# Shaping a nanobody against a bacterial transcriptional regulator

The target, a bacterial transcriptional regulator or one domain of it: MVKRTPKRRSIIKTVDEEYKLTKPRKGAKLRREVWQSEDGEVVRYNLAYINHRICGRDNGRVLGYDNSHEGHHRHFMGSVEPVLFDSYETIVQRFEDEPAGMWRKEDEQAKSQGYRGHRNR

The starting binder, a 118-residue nanobody: QVQLVESGGGLVQPGGSLRLSCVASGFPFISLLTNWFRQAPGKEREFVAGVRLLSGSTYYADSVKGRFTVSRDDAKNTVYLQMNSLKPEDTGVYYCKRTDLSTGKDLWGQGTQVTVSS

Predicted complex (target, then binder):
């Protein structure tokens, strides 16, 4: 049996989820990645709503939260800003709430634009 | 065609319990959000409880906190509402609303009647 000698504070990826969206957001996806230490502490995370049709920057990340560059950051349409960190649970709840509202607005605006002037392009 | 089917309603005495189920009929889908609402005769539909996909967070109207519990069984694509310590004011039609992850559209069930009466 070949066993690695455990290193203190090893980090493993415990979550790697991807959800592909369909019409009217075909090609968009949600991504959730989490890395944890041996004691269960979340050490790294990446939460992303990706839609290349809406955002051509930041690899299509319309909205994201991560801590990959020291500190906690919110990505939005190519801009990056630091965010106050309370807990991973709070961050994931923010991430869940924001896309739902954005999708609702996208659908409402598409219906309105289709009746008012979209066809003139 | 996909429909949500609520079940588990019925007539129960005050202090009793019921467990409601919400399952997608015909074609399973992944729900970003699942919320329970209720509507008493002559009243507006009101929020009762809900659960989120990614965080798993549950949340409750003040009138049901401590008495109702939302849970889910992802293998069965089912969300449950456990209702304990039922009161006459809990009487109404209970609806499940699920937001489809892939389309962002809300789906409503047809409802299940809950009657709490002595």
């Amino acid at each position: 049996m070949v066993k690695r000698t455990p290193k203190r504070r090893s980090i493993i990826k415990t979550v790697d989820e991807e959800y592909k969206l369909t019409k009217p957001r075909k090609g968009a996806k949600l991504r959730r990645e989490v890395w944890q230490s041996e004691d269960g502490e979340v050490v790294r995370y990446n939460l992303a709503y990706i839609n290349h049709r809406i955002c051509g920057r930041d690899n299509g990340r319309v909205l994201g939260y991560d801590n990959s560059h020291e500190g906690h950051h919110r990505h939005f349409m190519g801009s990056v800003e630091p965010v106050l960190f309370d807990s991973y649970e709070t961050i994931v709840q923010r991430f869940e709430d924001e896309p739902a509202g954005m999708w609702r607005k996208e659908d409402e605006q598409a219906k309105s634009q289709g009746y008012r002037g979209h066809r003139n392009r | 065609q996909v429909q949500l089917v609520e079940s588990g309603g019925g007539l129960v005495q005050p202090g009793g319990s019921l467990r409601l189920s919400c399952v997608a009929s015909g074609f399973p889908f992944i729900s970003l959000l699942t919320n329970w609402f209720r509507q008493a005769p002559g009243k507006e539909r009101e929020f009762v409880a809900g659960v989120r996909l990614l965080s798993g967070s549950t949340y409750y109207a003040d009138s049901v906190k401590g008495r109702f519990t939302v849970s889910r069984d992802d293998a069965k694509n089912t969300v449950y509402l456990q209702m304990n310590s039922l009161k006459p004011e809990d009487t109404g039609v209970y609806y499940c609303k699920r937001t489809d992850l892939s389309t962002g559209k809300d789906l409503w069930g047809q409802g299940t009647q809950v009657t709490v009466s002595s």

The site combined a helical stretch of the target, including Gln93, Glu96, Asp97 and Trp103, with strand residues such as Tyr19, Leu21, Leu30 and Arg32 and a loop from Thr22 to Arg25. Initially, the binder's CDR2 lay against the helix and strands, CDR1 touched the target's Tyr19, and CDR3 met the strands and loop.

Every structure and binding outcome here was predicted computationally, not measured. Numbering runs sequentially along each chain, not by an antibody scheme. All changes were to the binder, and each trial was compared with the working design, the best so far.

## Trial 1

Arg52→Tyr, Leu54→Gly and Leu101→Phe together made the binder far less likely to bind, by the model. No reliable pose emerged. Arg52 had formed a salt bridge with the target's Asp97, while both leucines had packed against its Tyr19 and nearby residues. Lost charge, lost packing or extra bulk could each have been responsible.

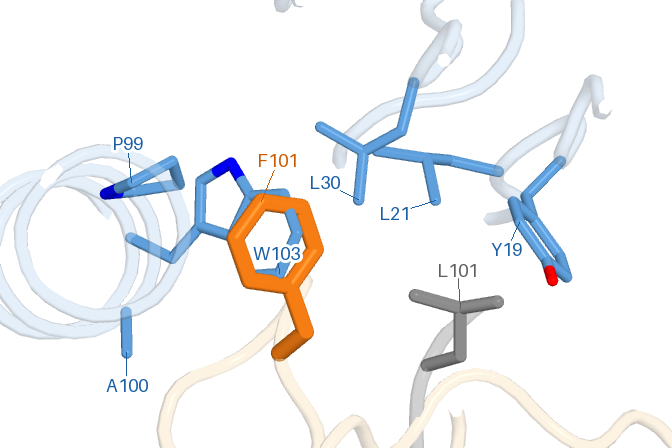
Leu101→Phe overlaid on the earlier pose, with the old side chain gray, the new one orange, and target residues including Tyr19, Leu21 and Leu30 blue. Dashes in these pictures mark polar contacts in a single prediction; a bond that most other predictions lack is treated as absent in the text.

## Trial 2

Leu32→Gly alone was computed to be strongly unfavorable. The binder's placement became uncertain, although Leu32 had made no consistent target contact. The leucine may have supported the shape of CDR1, which flexible glycine could not.

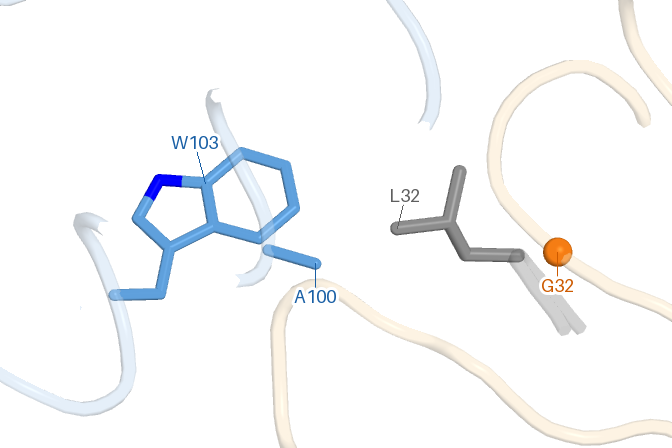
Leu32→Gly near the target's Ala100 and Trp103.

## Trial 3

Leu32→Ile with Leu54→Phe left predicted binding essentially unchanged. Ile32 reached the target's Glu96, and Phe54 kept the leucine's contacts while adding the target's Leu30. The binder's Ser57 also gained a hydrogen bond to Glu89 of the target. These extra contacts brought no net benefit, and the starting sequence remained the working design.

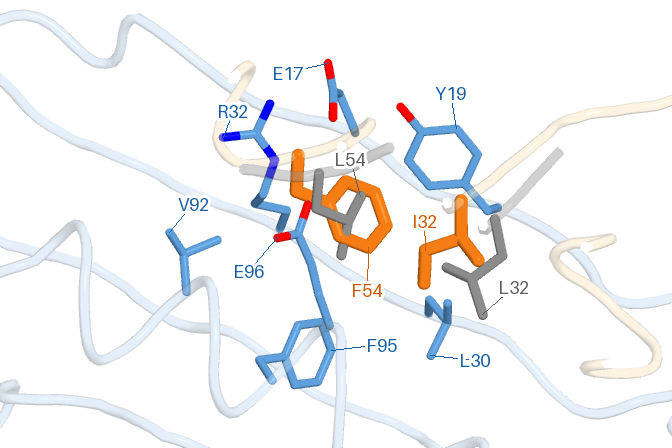
Leu54→Phe and Leu32→Ile with the target's Tyr19, Leu30, Arg32 and Glu96.

## Trial 4

With Leu53→Trp and Ser57→Asp, the model found binding much less likely. It settled on no dependable pose. Leu53 had packed against the target's Tyr19, and Ser57 had hydrogen-bonded to its Gln93. Tryptophan may have been too large, or aspartate repelled by the acidic helix.

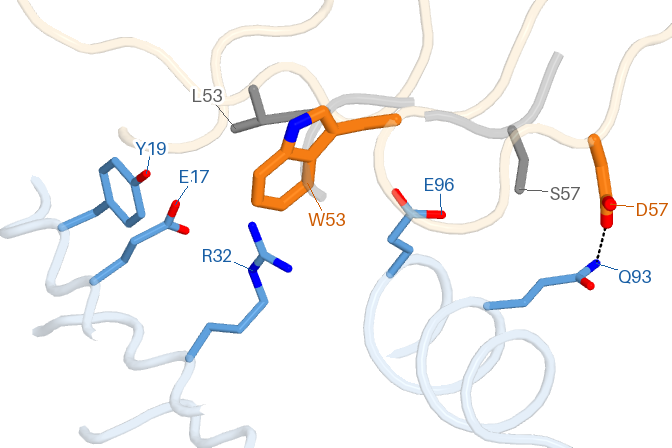
Leu53→Trp and Ser57→Asp beside the target's Tyr19, Gln93 and Glu96.

## Trial 5

Leu33→Tyr, Ser57→Asp and Ser102→Ala were computed to be very unfavorable as a set. The complex was left poorly defined. Leu33 had lacked a steady contact, and Ser102 had rested on the target's Thr22. Asp57 had now appeared in two large setbacks, though never alone.

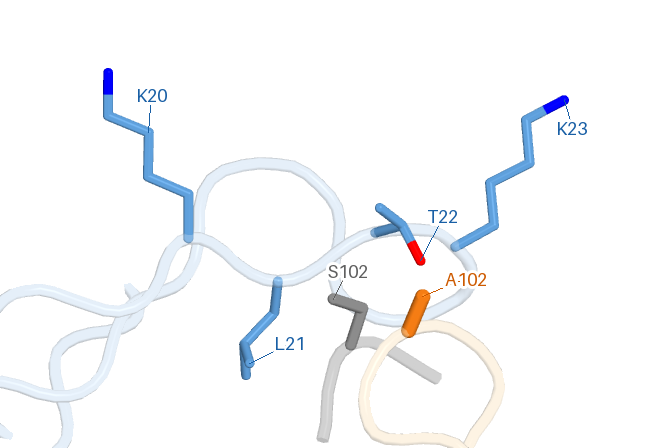
Ser102→Ala overlaid on the earlier pose, beside the target's Lys20, Leu21, Thr22 and Lys23.

## Trial 6

Phe29→Val with Leu54→Phe made the binder more likely to bind, by the model. Neither residue at 29 touched the target consistently, and Phe54 kept the leucine's contacts with the target's Tyr19, Arg32, Phe95 and Glu96. CDR1 engaged more, with Ile30 reaching the target's Leu21 and Leu32 reaching its Leu30 and Glu96, while the binder's Leu53 and Leu101 lost some strand packing. The gain may have come from this resettling. Both changes entered the working design.

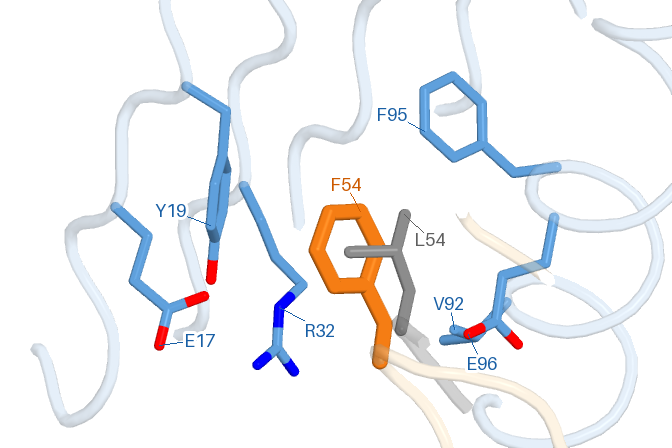
Leu54→Phe among the target's Tyr19, Arg32, Phe95 and Glu96.

## Trial 7

Ser55→Asn alone was computed to be highly unfavorable. No trustworthy pose remained. The serine had packed against the target's Val92 and hydrogen-bonded to Glu96 through both backbone and side chain. Asparagine can also donate hydrogen bonds, so its greater size or different geometry was the likely problem.

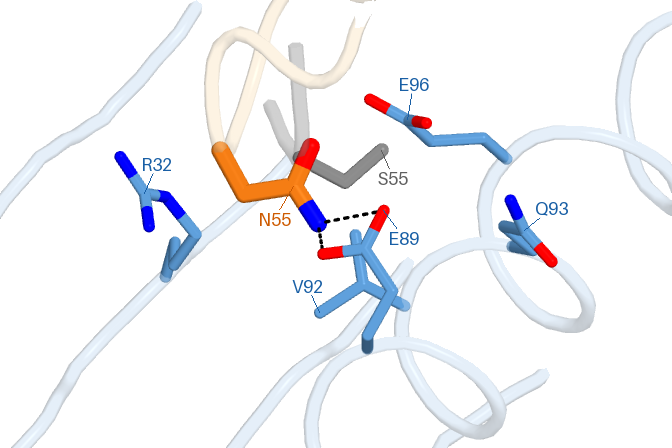
Ser55→Asn next to the target's Val92, Gln93 and Glu96.

## Trial 8

A variant carrying Arg52→Leu and Thr103→Gln was far less likely to bind, by the model. It could not be placed with confidence. Leucine could not reproduce the arginine's salt bridge to the target's Asp97, but replacing Thr103, which had packed against the target's Pro24, may also have mattered.

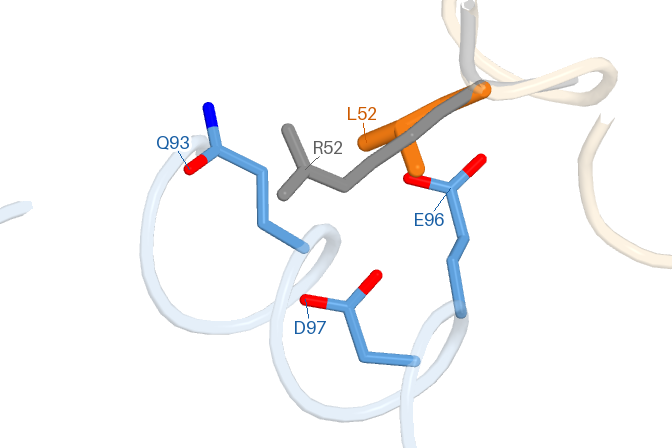
Arg52→Leu overlaid on the earlier pose, facing the target's Gln93, Glu96 and Asp97.

## Trial 9

Ile30→Val with Leu33→Lys was computed to be favorable. Val30 preserved the packing on the target's Tyr19 and Leu21. Whereas Leu33 had only grazed the helix, Lys33 packed against the target's Asp97 and formed a salt bridge with it. That charge pairing plausibly helped, though it was not tested separately. Both changes were carried forward.

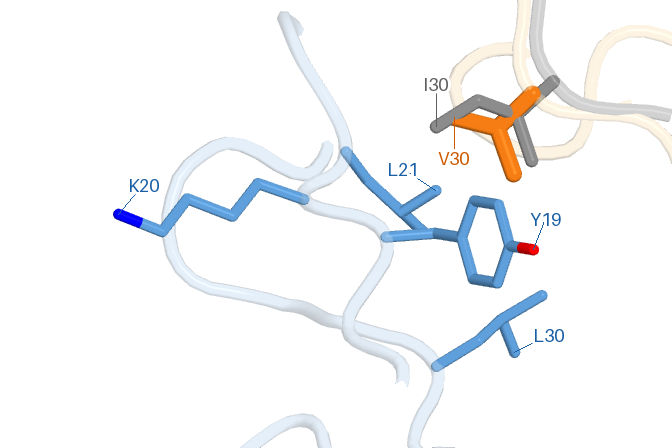
Ile30→Val beside the target's Tyr19, Leu21 and Leu30.

## Trial 10

Leu101→Tyr and Ser102→Glu made binding less likely, by the model. Leu101 had packed on the target's Leu30 and Trp103, and Ser102 had hydrogen-bonded to its Thr22 and Arg25. Tyr101 kept the target's Leu30 but traded Trp103 for Tyr49 and Phe95, while Glu102 bonded to the target's Tyr49 and Asn51. CDR3 had apparently shifted away from the target loop, and its new contacts did not compensate.

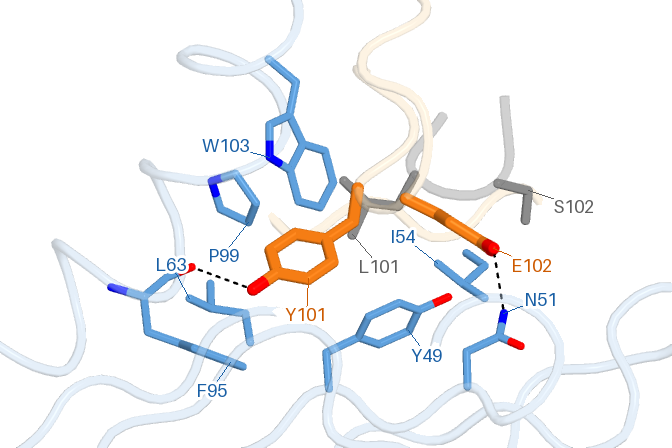
Ser102→Glu and Leu101→Tyr, with the old binder overlaid on the new pose near the target's Tyr49, Asn51 and Phe95.

## Trial 11

Arg52→Phe with Lys105→Tyr was computed to be sharply unfavorable. The pose became unreliable. Lys105 had held no steady target contact, so suspicion fell mainly on Phe52, which offered no charge to the target's Asp97.

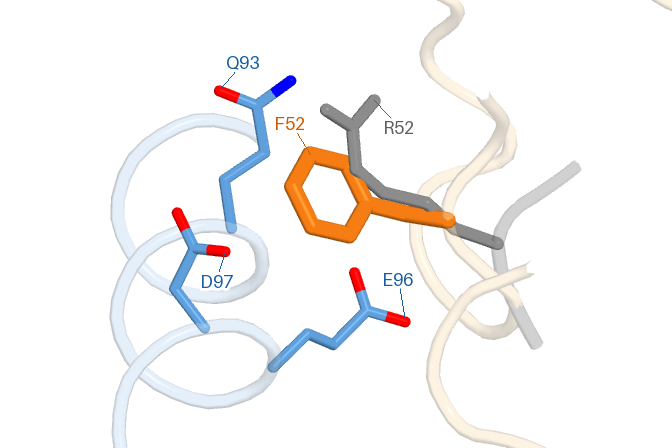
Arg52→Phe opposite the target's Gln93, Glu96 and Asp97.

## Trial 12

After Leu101→Phe and Ser102→Thr, the model rated binding far less likely. Phe101 still touched the target's Trp103 but exchanged Leu30 for Tyr49. Thr102 merely packed against the target's Arg25, without the serine's hydrogen bonds, and the binder's Ser57 lost its bond to the target's Gln93. Again, an aromatic at 101 accompanied a loss of bonding to the target loop.

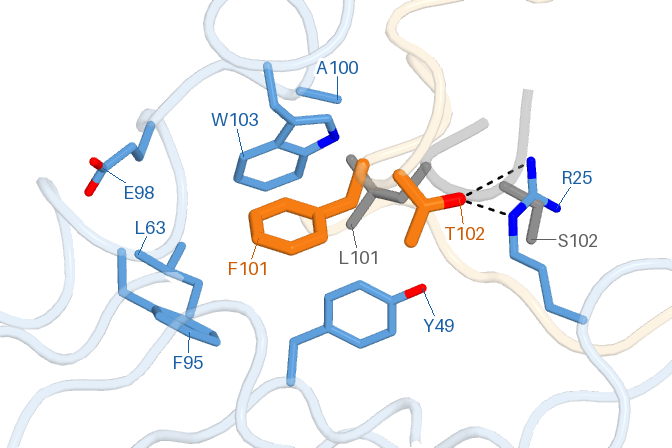
Ser102→Thr and Leu101→Phe, with the old binder overlaid on the new pose near the target's Arg25, Tyr49 and Trp103.

## Trial 13

The pair Arg52→Thr and Ser55→Ala was computed to be unfavorable. Thr52 hydrogen-bonded to the target's Glu96 but gave up the salt bridge to Asp97. Ala55 kept its packing on the target's Val92 and its backbone bond to Glu96, losing the side-chain bond. The binder's Ser57 also let go of the target's Gln93. These small residues preserved a pose, apparently with a poorer polar fit to the helix.

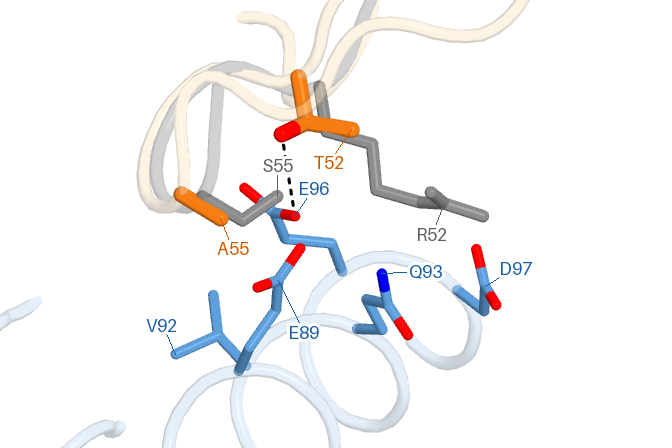
Ser55→Ala and Arg52→Thr along the target's Val92, Gln93, Glu96 and Asp97.

## Trial 14

Val30→Ile, Ser102→Gln and Lys105→Ser made the binder more likely to bind, by the model. The restored Ile30 only brushed the target's Tyr19. Gln102 replaced the serine's several bonds with a backbone-to-backbone hydrogen bond to the target's Thr22, and Ser105 lay lightly against its Pro24, Arg25 and Asp107. The binder's Leu32 moved onto the target's Trp103.

Removing a lysine near the target's Arg25 may have eased repulsion, although the binder's Lys97 now approached the target's Arg104. The contacts did not clearly explain the gain. All three changes joined the working design.

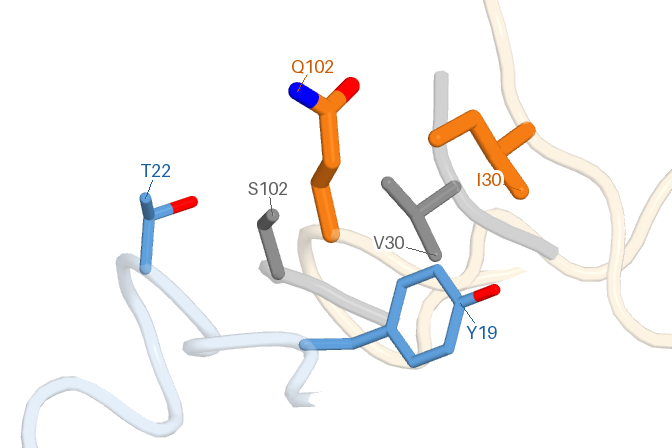
Ser102→Gln and Val30→Ile, with the old binder overlaid on the new pose beside the target's Tyr19 and Thr22.

## Trial 15

Ser55→Ala with Gly104→Tyr lowered the modelled likelihood of binding. Ala55 lost the side-chain bond to the target's Glu96 and the packing on Val92. Where glycine had made only glancing contact, Tyr104 packed against the target's Pro99, Ala100 and Trp103. However, the binder's Leu32 lost that tryptophan and Leu53 lost its backbone bond to the target's Glu96, suggesting that the new ring displaced useful contacts.

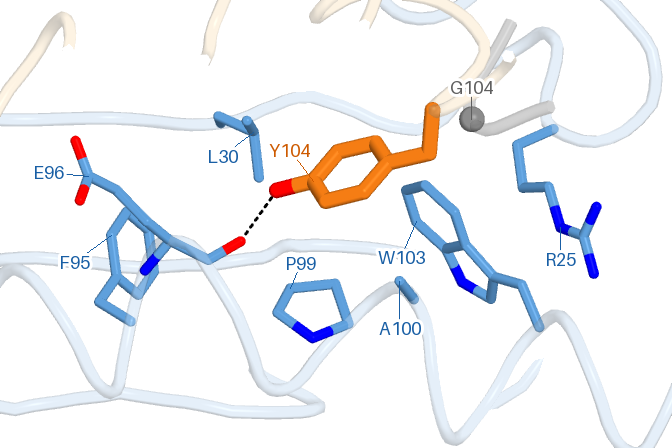
Gly104→Tyr among the target's Glu96, Pro99, Ala100 and Trp103.

## Trial 16

Lys33→Leu alone was computed to be favorable. The salt bridge to the target's Asp97 disappeared, the leucine packed on the target's Ala100, and the binder's Gln102 gained packing on Thr22 in the target loop. With Arg52 already pairing with that aspartate, nonpolar contact may have been worth more than a second charge. Leucine had barely reached the helix in trial 9, so its value probably depended on the surrounding changes. It was kept in the working design.

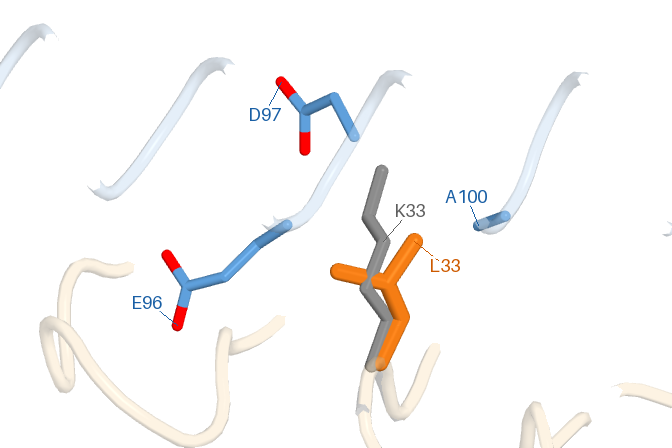
Lys33→Leu near the target's Glu96, Asp97 and Ala100.

## Trial 17

Phe54→Leu and Gln102→Ser left the binder less likely to bind, by the model. Leu54 actually added contact with the target's Phe95 and a backbone bond to its Arg32. Ser102 kept the backbone pairing with the target's Thr22 but lost the packing there. Elsewhere, Leu33 left the target's Ala100, and Ser105 lost hydrogen bonds to its Arg25 and Asp107. Those more distant losses may have outweighed the local gains.

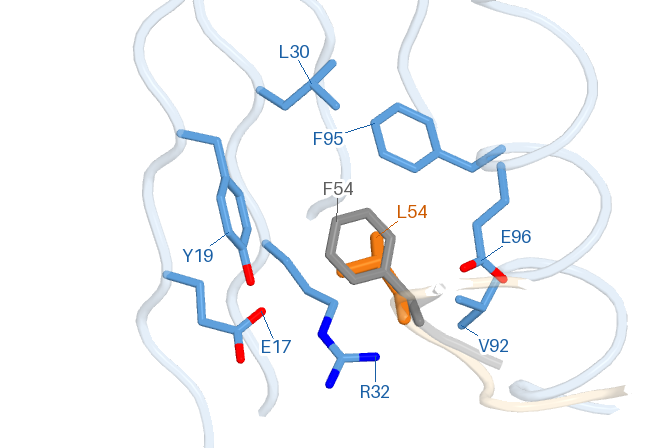
Phe54→Leu surrounded by the target's Tyr19, Arg32, Phe95 and Glu96.

## Trial 18

Leu33→Gly, Phe54→Leu and Gln102→Ser were together computed to be severely unfavorable. No convincing pose was found. Only Gly33 distinguished this variant from the previous one, which pointed to it as the cause of the further decline. Glycine could not pack on the target's Ala100 as leucine had, and may also have loosened CDR1.

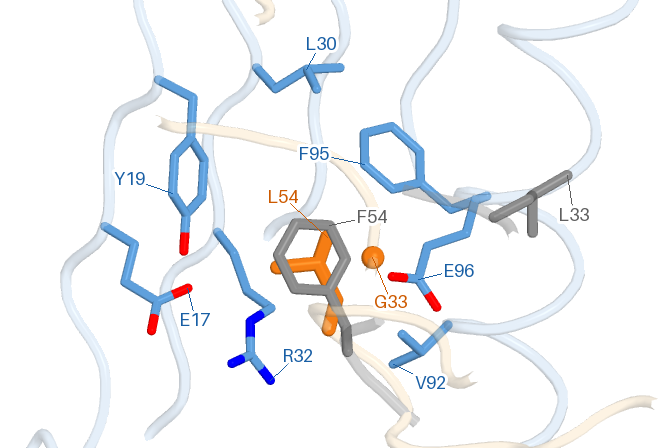
Phe54→Leu and Leu33→Gly, shown with the target's Tyr19, Arg32, Phe95 and Glu96.

## Trial 19

With Leu32→Ser, Arg52→Tyr and Gly104→Ala, binding was far less likely, by the model. The binder had no well-defined position. The changes removed both the leucine that packed on the target's Glu96 and Trp103 and the arginine that paired with its Asp97, while adding a methyl group close to the target surface. Their separate effects could not be resolved.

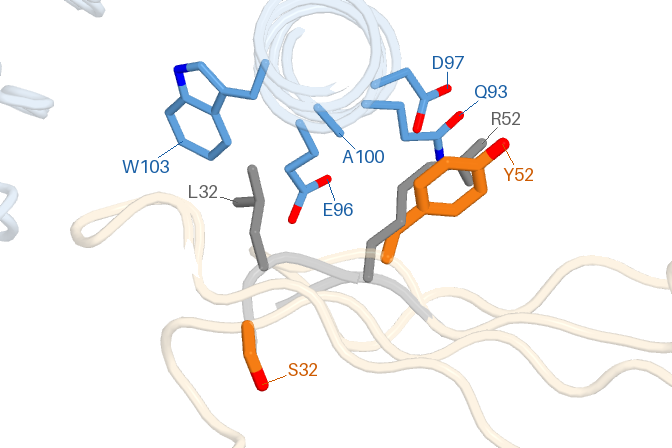
Arg52→Tyr and Leu32→Ser overlaid on the earlier pose, beside the target's Glu96, Asp97 and Trp103.

## What this target wants from a binder

The best design overall came from trial 16: QVQLVESGGGLVQPGGSLRLSCVASGFPVISLLTNWFRQAPGKEREFVAGVRLFSGSTYYADSVKGRFTVSRDDAKNTVYLQMNSLKPEDTGVYYCKRTDLQTGSDLWGQGTQVTVSS

It differed from the start by Phe29→Val, Leu54→Phe, Ser102→Gln and Lys105→Ser. By the model, it was far more likely to bind, and its interface was confidently predicted.

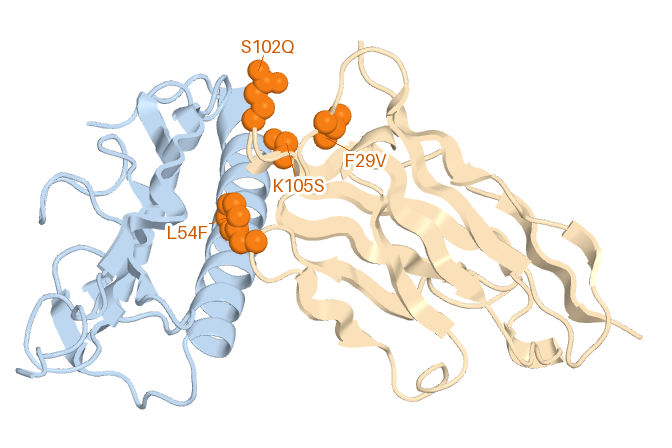
The whole final complex, with the target pale blue, the binder pale orange, and side chains that differ from the start as orange spheres.

The predictions favored a CDR2 anchored on the target's acidic helix. Arg52 supplied a positive charge for the target's Asp97, while the backbone of binder residues 53 to 55 and the small hydroxyl side chain of Ser55 bonded to its Glu96. Ser57 met the target's Gln93, and a large hydrophobic residue at 54, here phenylalanine, packed against its Tyr19 and Arg32.

They also favored aliphatic side chains at binder positions 32, 33 and 101, which together covered the target's Ala100, Trp103, Tyr19 and Leu30. The rest of CDR3 was largely polar: Gln102 engaged the target's Thr22, the Thr103 backbone its Arg25, Ser105 its Arg25 and Asp107, and Asp106 its Arg104.

The clearest things to avoid, by the model, were glycine at binder positions 32 or 33 and asparagine at 55. Replacing Arg52, or introducing alanine at 55, aspartate at 57 or an aromatic at 101, also fared poorly each time, though always alongside other changes.